# Fitting a nanobody to a DUF2922 domain from Pectinatus

A methionine projects from a helix of the DUF2922 domain-containing protein of Pectinatus, beside nonpolar side chains from the neighboring strands and loops. This patch was the binding site for a nanobody design. All structures and binding effects described here came from computation, not experiment.

Target sequence, possibly one domain of the protein: MAATKKLQMVFALEDGKKLTYSLSNPKDGITKAEVEAAMNSMITNNIVSKNGVAASTIAEAYVRTTENVELA

Starting nanobody: QVQLQESGGGSVQAGGSLRLSCVASGSTSNIVSVDWYRQAPGKQRELVAGIFSIGFIYYGDFVKGRFTISRDNAKNTVYLQMDSLKPEDTAVYYCAANVLLPSGGLEKYWGHGTQVTVSS

Here is the predicted structure of the unmutated complex.
Amino acid sequence: MAATKKLQMVFALEDGKKLTYSLSNPKDGITKAEVEAAMNSMITNNIVSKNGVAASTIAEAYVRTTENVELA
Amino acid sequence: QVQLQESGGGSVQAGGSLRLSCVASGSTSNIVSVDWYRQAPGKQRELVAGIFSIGFIYYGDFVKGRFTISRDNAKNTVYLQMDSLKPEDTAVYYCAANVLLPSGGLEKYWGHGTQVTVSS
């Protein structure tokens, strides 16, 4: 397999800083709606924080694809 | 409506293992996550682990690699494998499902709990 995919879930913390959680090998066809629902649940359950500062909102979410292309 | 049924609780000696099960039934297609919580007498309920429909898994800090959450999609069942149990793990363990509503909000449904007792 030459390509890898990572779901990037970027949270905005209450102090204005950002925190990213990455998920390897997200399912094909993953939707914005289901990712945002999961991220909102993480915020509501207060499981996203850094140095005692909790996440407050979703900043962004996207899938990053990385591929190593062999040279001929 | 989502109904949750926990099982697998019981008494073990310290260092022992238990596997908890949480079976979901009813309108399960909009479950965003299933979480395990625990509550010891006189303490606040605390998050143990969660597994999200998108595949993300989360553990509370106190777990320290001792517990493993997993899912069998064919059975609508989430498991919590608990190894290296300590007396401080004694609690009632609850599963909870977070369900996405048509409004875009989340609603949490709770099981009735299963007792885990770890004796020294």

Numbering is sequential along each chain and follows no antibody scheme. In the starting model, the nanobody's CDR2 loop placed F52, I54, F56 and Y58 against the target's helix, strands and loops. Its V32 in CDR1, and L100 and L106 in CDR3, also touched the helix. Each candidate was made from, and compared with, the best design so far, called the reference.

## F56→Y

With F56→Y, binding would probably be compromised. The CDR2 phenylalanine had rested against target M9, Y21 and M42, whereas the tyrosine candidate could not be placed with confidence. The added hydroxyl may have been awkward in this starting arrangement, but no contacts were available to confirm that.

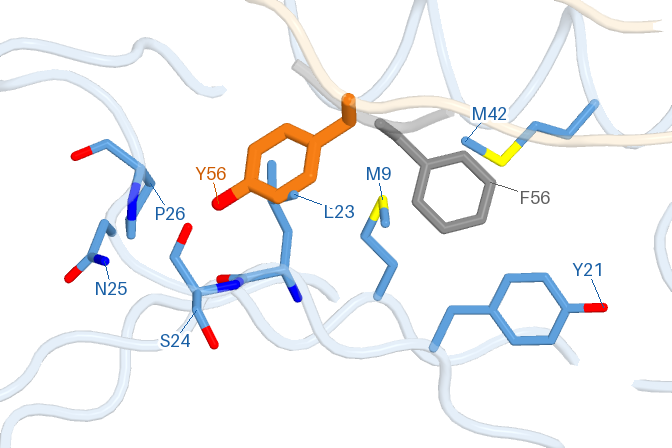
F56→Y overlaid on the earlier pose near target M9, Y21 and M42, with the old side chain gray, the new one orange and target residues blue. Throughout, dashed lines are the polar contacts of just the one model drawn; the discussion ignores those that don't recur across predictions.

## I54→T

Between I54→T and the reference, the predicted advantage went to the reference. The CDR2 isoleucine had nestled among target M9, I30, E34, V35 and A38. The candidate's position was uncertain, but the smaller, polar threonine presumably filled this mostly nonpolar hollow less well.

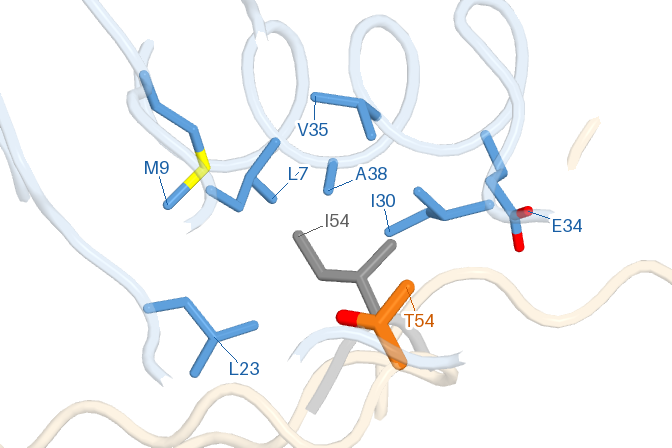
I54→T overlaid on the earlier pose near target M9, I30, V35 and A38.

## I54→Y

The I54→Y mutation seemed to hurt modelled binding, and no reliable pose emerged. A large, flat ring may have been too bulky for the space between target M9, I30 and A38. With both a smaller and a larger residue disfavored, isoleucine appeared well matched to it.

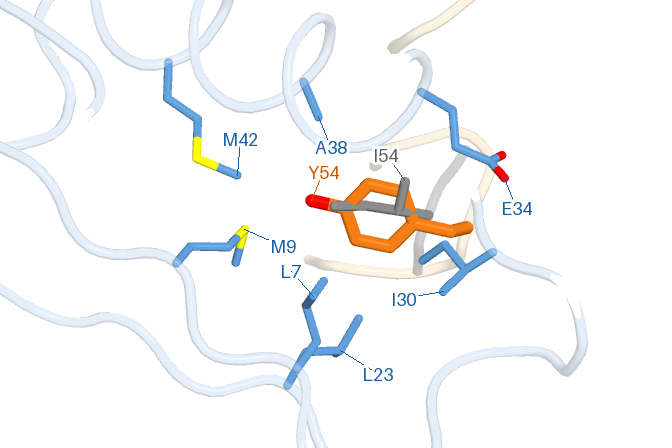
I54→Y overlaid on the earlier pose near target M9, L23, I30 and A38.

## V32→N

When V32→N was tried, predicted binding rose sharply. Valine had leaned on target A37 and A38, while asparagine formed a hydrogen bond to the backbone of target E34. Its short amide probably helped fix CDR1 against the helix.

The rest of the interface shifted too. Nanobody S53 gained a hydrogen bond to target E34, F52 exchanged target I47 for S41, and I54 reached target L23. In CDR3, L100 left target A37 and L106 left target S41. This candidate became the reference.

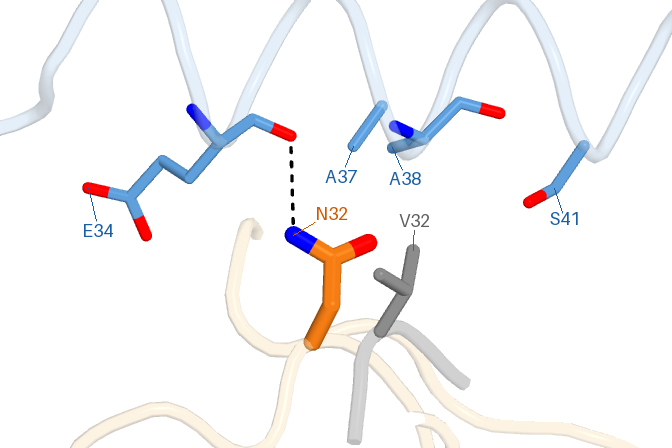
V32→N beside target E34, A37, A38 and S41.

## N32→R/L106→H

With N32→R/L106→H, binding would probably be severely compromised. The reference had N32 bonded to the backbone of target E34 and L106 resting on target A37, but the candidate had no dependable pose. Arginine may have been too long, or histidine too polar for the alanine surface, and the two effects could not be separated.

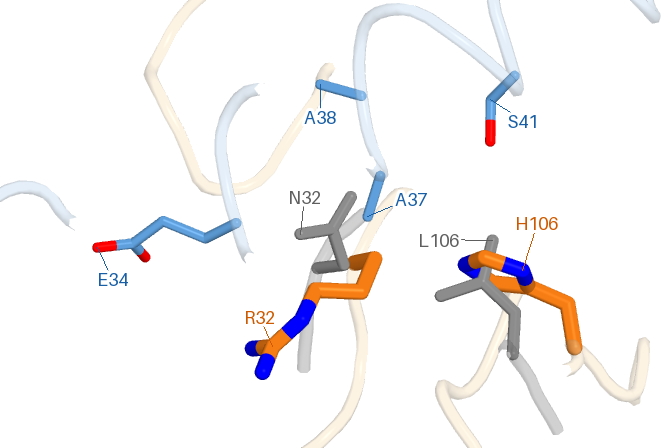
N32→R/L106→H with target E34, A37, A38 and S41.

## Y58→L

Against Y58→L, the reference held a large predicted advantage. Leucine touched target I47 just as tyrosine had, but nanobody F52 lost target M42 and F56 lost target L23. The short, branched side chain may have seated CDR2 differently, loosening its neighbors while keeping its own contact.

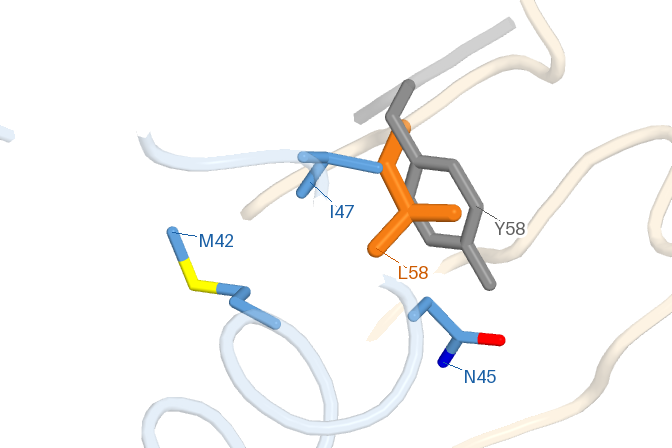
Y58→L near target M42, N45 and I47.

## F52→D

The F52→D mutation seemed to hurt predicted binding badly. The phenyl ring had covered target A38, S41 and M42 along the helix, and without it the model found no convincing placement. Aspartate would remove that cover and bring a charge, costly to strip of water, to a largely nonpolar surface.

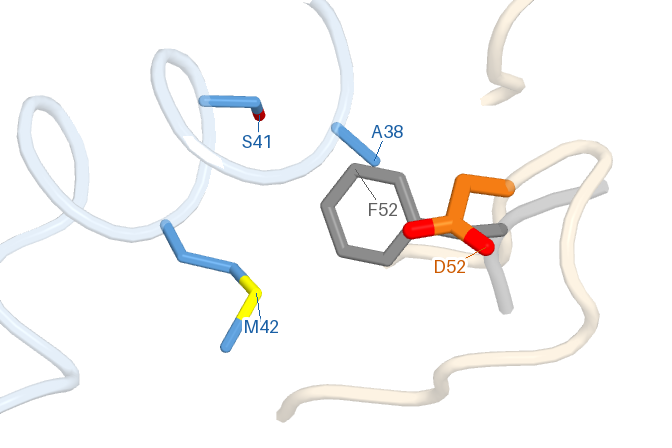
F52→D facing target A38, S41 and M42.

## N32→T

With N32→T, modelled binding dropped steeply. Threonine touched target A37 but made no hydrogen bond to the backbone of target E34. Nanobody S53 also lost its bond to that glutamate, and I54 and F56 both left target L23. Branched like the original valine, threonine apparently could not put a polar group where asparagine had.

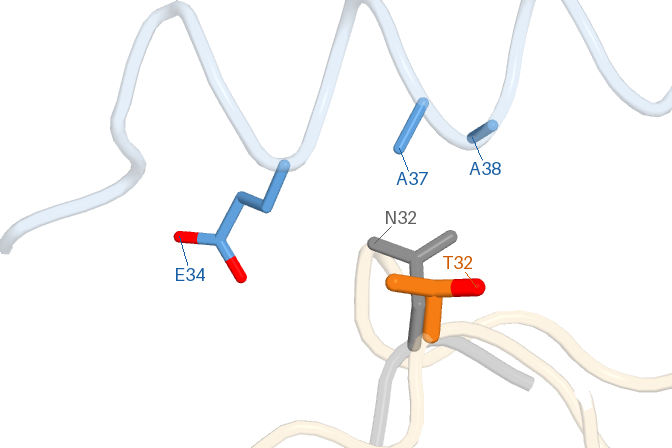
N32→T beside target E34, A37 and A38.

## N32→D

If N32→D were made, binding would probably be far weaker. No trustworthy pose was obtained, so the explanation rested on chemistry. Aspartate has nearly the shape of asparagine, but it cannot donate a hydrogen bond to a backbone carbonyl, and its charge could repel target E34.

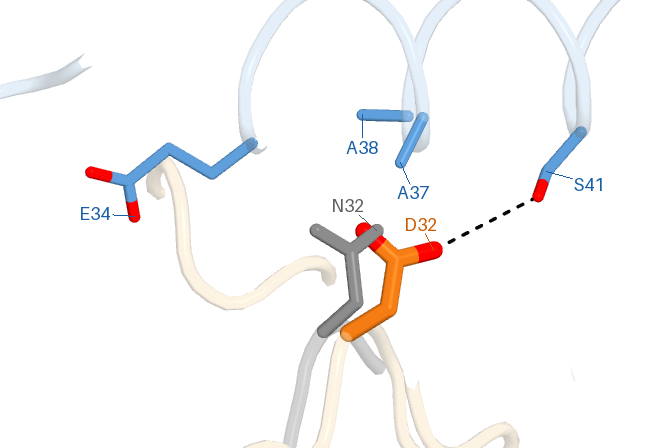
N32→D beside target E34, A37, A38 and S41.

## N32→Q/I54→M

Comparing N32→Q/I54→M with the reference, the prediction strongly favored the reference, and the candidate's pose was unresolved. Glutamine may have carried the amide too far to bond with the backbone of target E34. Flexible methionine may have fitted poorly where isoleucine met target M9, L23, I30, E34, V35 and A38. Either could have been responsible.

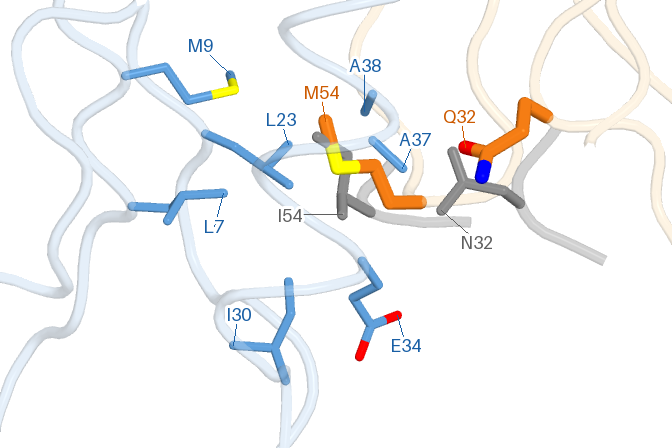
N32→Q/I54→M with target M9, L23, I30, E34 and A38.

## F56→I

The F56→I mutation appeared to weaken predicted binding. Isoleucine kept target M42 and picked up M9, but gave up the ring's contacts with target Y21 and L23. Nanobody I54 also slipped off target M9 and V35. Being nonpolar was apparently not enough, and a broad ring probably bridged strand and helix better.

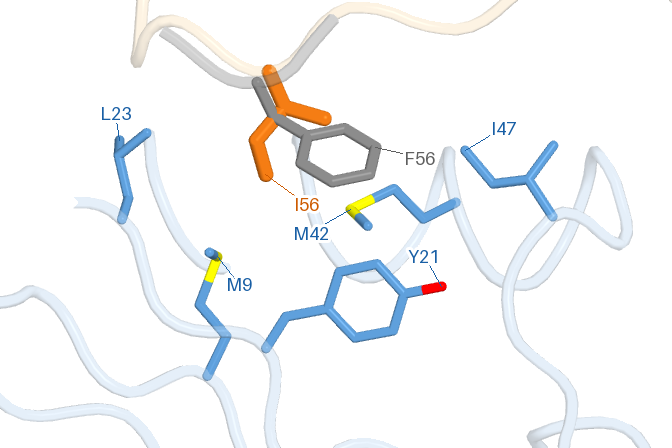
F56→I among target M9, Y21, L23 and M42.

## F56→Y with N32 present

When F56→Y was tried on the N32 reference, modelled binding held about steady. Tyrosine lay against target Y21, L23 and M42 as phenylalanine had, adding no hydrogen bond, and the reference was kept. The same mutation had been unfavorable in the starting design, so the shifted interface may have made room for the hydroxyl.

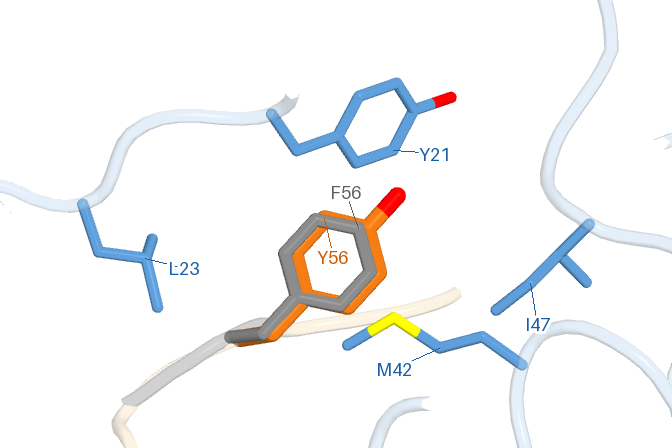
F56→Y among target Y21, L23, M42 and I47.

## G55→P

With G55→P, binding would probably be impaired. This CDR2 glycine had only grazed target L23, and proline made no consistent contact, so the contacts explained little. Glycine permits backbone angles that proline forbids, and the loop may have needed them to present I54 and F56.

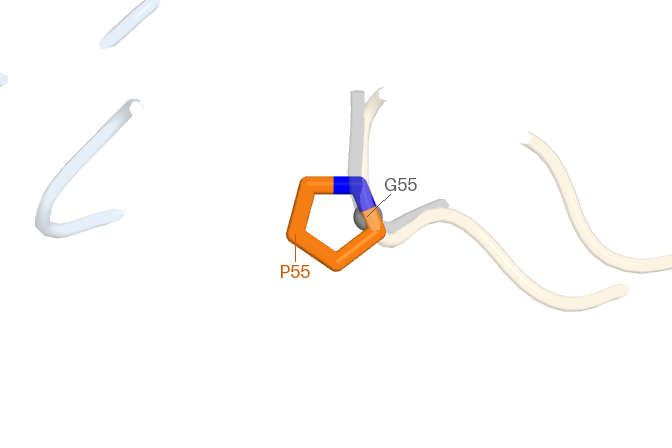
G55→P, with no target residue close enough to be drawn.

## S53→D

Between S53→D and the reference, the reference again came out ahead in the prediction. The CDR2 serine had hydrogen-bonded to target E34. Aspartate formed a salt bridge with target K27 but sat close to the like charge of E34, and nanobody I54 lost target V35. The repulsion and lost contacts probably outweighed the new ion pair.

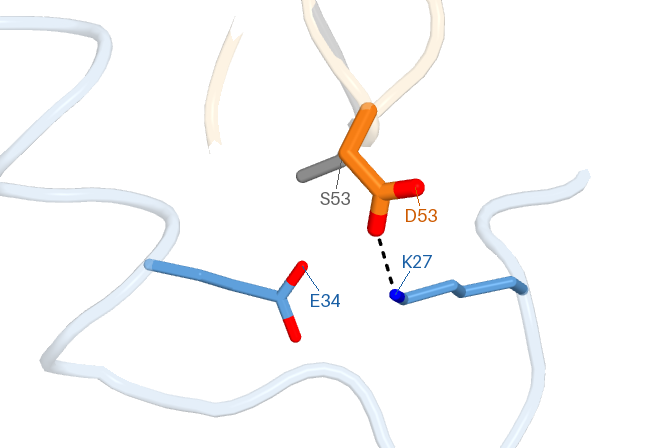
S53→D near target K27 and E34.

## F56→G

The F56→G mutation seemed to do major damage to predicted binding. Where the ring had spanned target Y21, L23 and M42, glycine merely brushed L23. Nanobody S53 lost its hydrogen bond to target E34, and I54 lost target M9. The ring therefore seemed both to cover nonpolar surface and to support the rest of the loop.

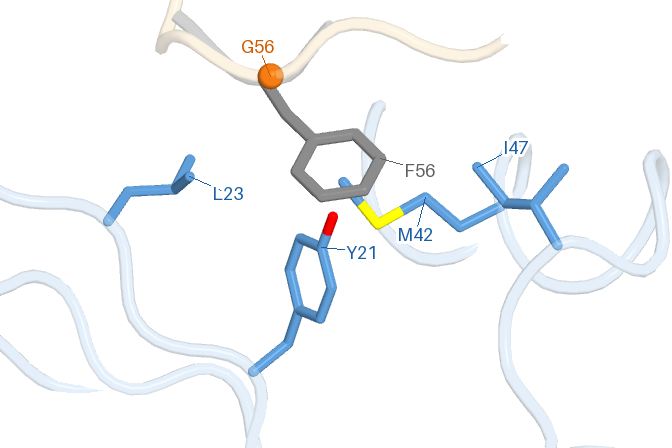
F56→G near target Y21, L23 and M42.

## Y58→M

When Y58→M was tried, modelled binding rose. Methionine kept the contact with target I47 and added N45 on the helix, while target M9 passed from nanobody I54 to F56. A long, unbranched chain could probably follow this surface better than either rigid tyrosine or shorter leucine. This candidate became the reference, now carrying N32 and M58.

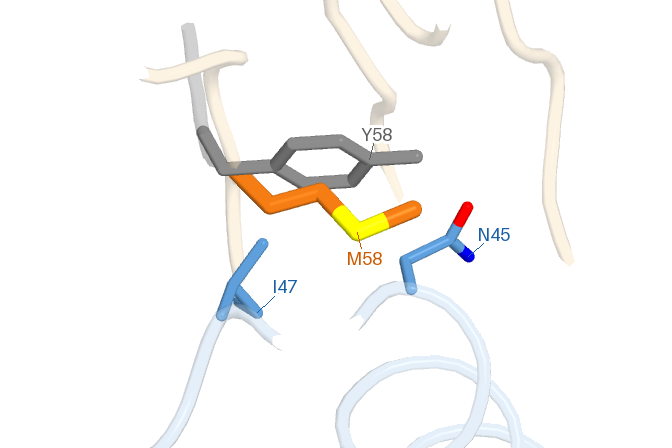
Y58→M beside target N45 and I47.

## F52→Y

If F52→Y were made, binding would probably be greatly reduced. Tyrosine still lay on target A38 and S41 but lost M42, and target M9 reverted from nanobody F56 to I54. The hydroxyl found no hydrogen-bond partner on the target and may have displaced the ring from the methionine.

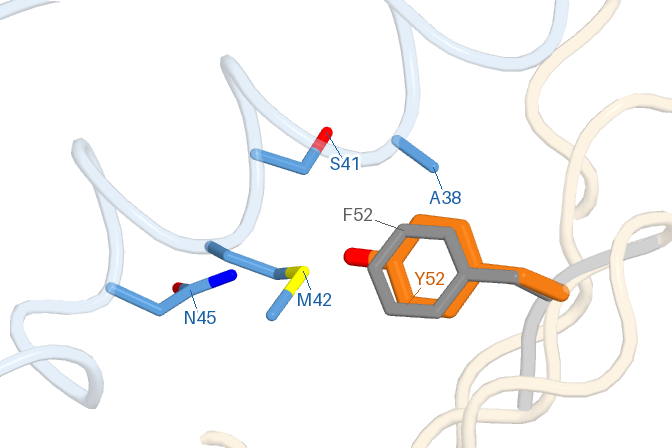
F52→Y facing target A38, S41, M42 and N45.

## N32→E/F52→L

Set against N32→E/F52→L, the reference was predicted to bind far better. In this reference N32 only lightly touched target E34, A37 and A38, and glutamate settled on A37. Leucine kept target A38 and M42 but missed S41. Nanobody I54 gained target M9, but S53 lost its bond to target E34, and L100 left target A33 and E34. Both the added negative charge and the missing ring were plausible causes.

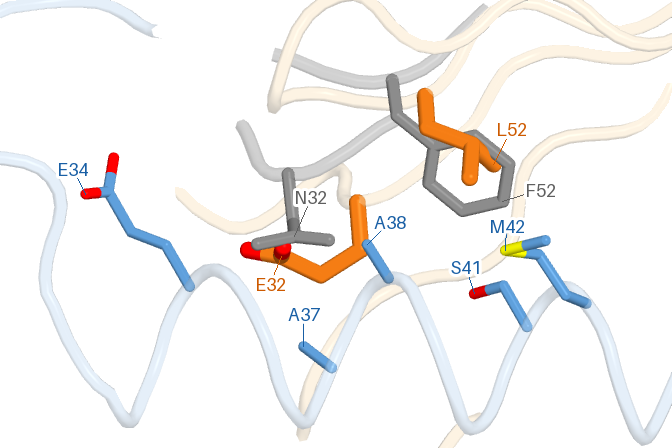
N32→E/F52→L with target E34, A37, A38, S41 and M42.

## S53→K/F56→Y

The S53→K/F56→Y pair seemed to help predicted binding. In place of serine's hydrogen bond, lysine lay along target E34 and formed a salt bridge with it. Tyrosine kept target M9 and M42 but lost Y21. The salt bridge was the likelier source of the gain, since F56→Y alone had never helped, but S53→K was not tested separately. Both mutations were carried forward.

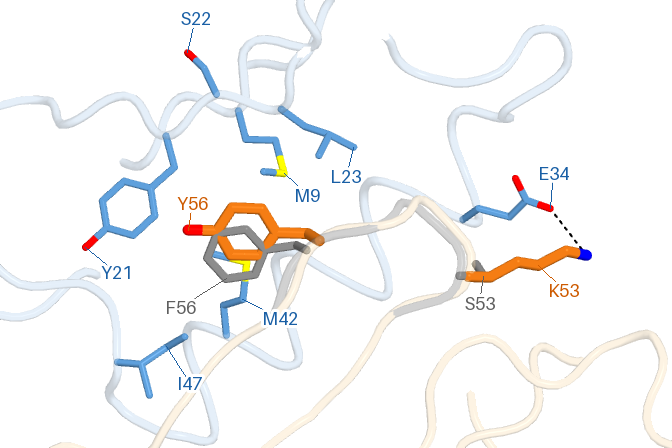
S53→K/F56→Y with target M9, Y21, E34 and M42.

## The resulting nanobody

The best design overall carried V32→N/S53→K/F56→Y/Y58→M and was predicted to bind far better than the starting nanobody.

Final sequence: QVQLQESGGGSVQAGGSLRLSCVASGSTSNINSVDWYRQAPGKQRELVAGIFKIGYIMYGDFVKGRFTISRDNAKNTVYLQMDSLKPEDTAVYYCAANVLLPSGGLEKYWGHGTQVTVSS

Its interface was modelled with confidence, and N32 again bonded to the backbone of target E34. In CDR3, L100 rested on target A33 and E34, and L106 on target A37. The framework also met target N45, through a hydrogen bond from nanobody Y37 and a contact from L47.

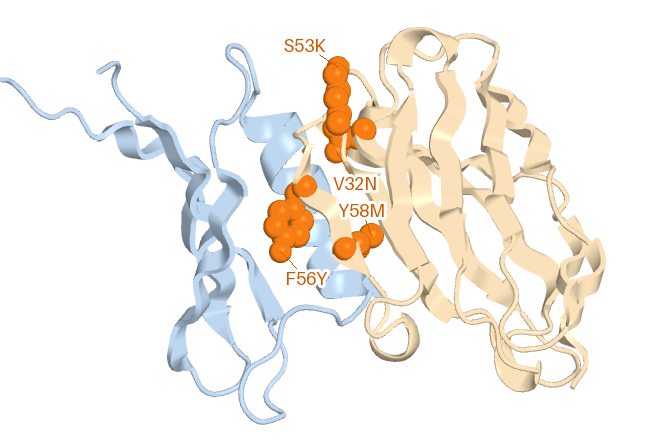
The final complex, with the target pale blue, the nanobody pale orange and side chains that differ from the start as orange spheres.

## What this target wants from a binder

The predictions favored a closely fitted, mostly nonpolar CDR2. Nanobody position 52 preferred phenylalanine over target A38, S41 and M42, and position 54 preferred isoleucine against target I30, E34 and V35. Position 56 called for an aromatic ring by target M42 and the strands, with tyrosine acceptable only in some backgrounds. Methionine at 58 reached both target N45 and I47, and glycine was favored over proline at 55.

The favored polar contacts centered on target E34. Asparagine at nanobody position 32 bonded to its backbone and gave the largest predicted gain, while lysine at 53 paired with its charge, although that benefit was seen only alongside Y56.

The models argued against acidic residues at nanobody positions 32, 52 and 53, against branched residues at 32, and against leucine at 58. They also disfavored tyrosine at 52, threonine or tyrosine at 54, and loss of the ring at 56.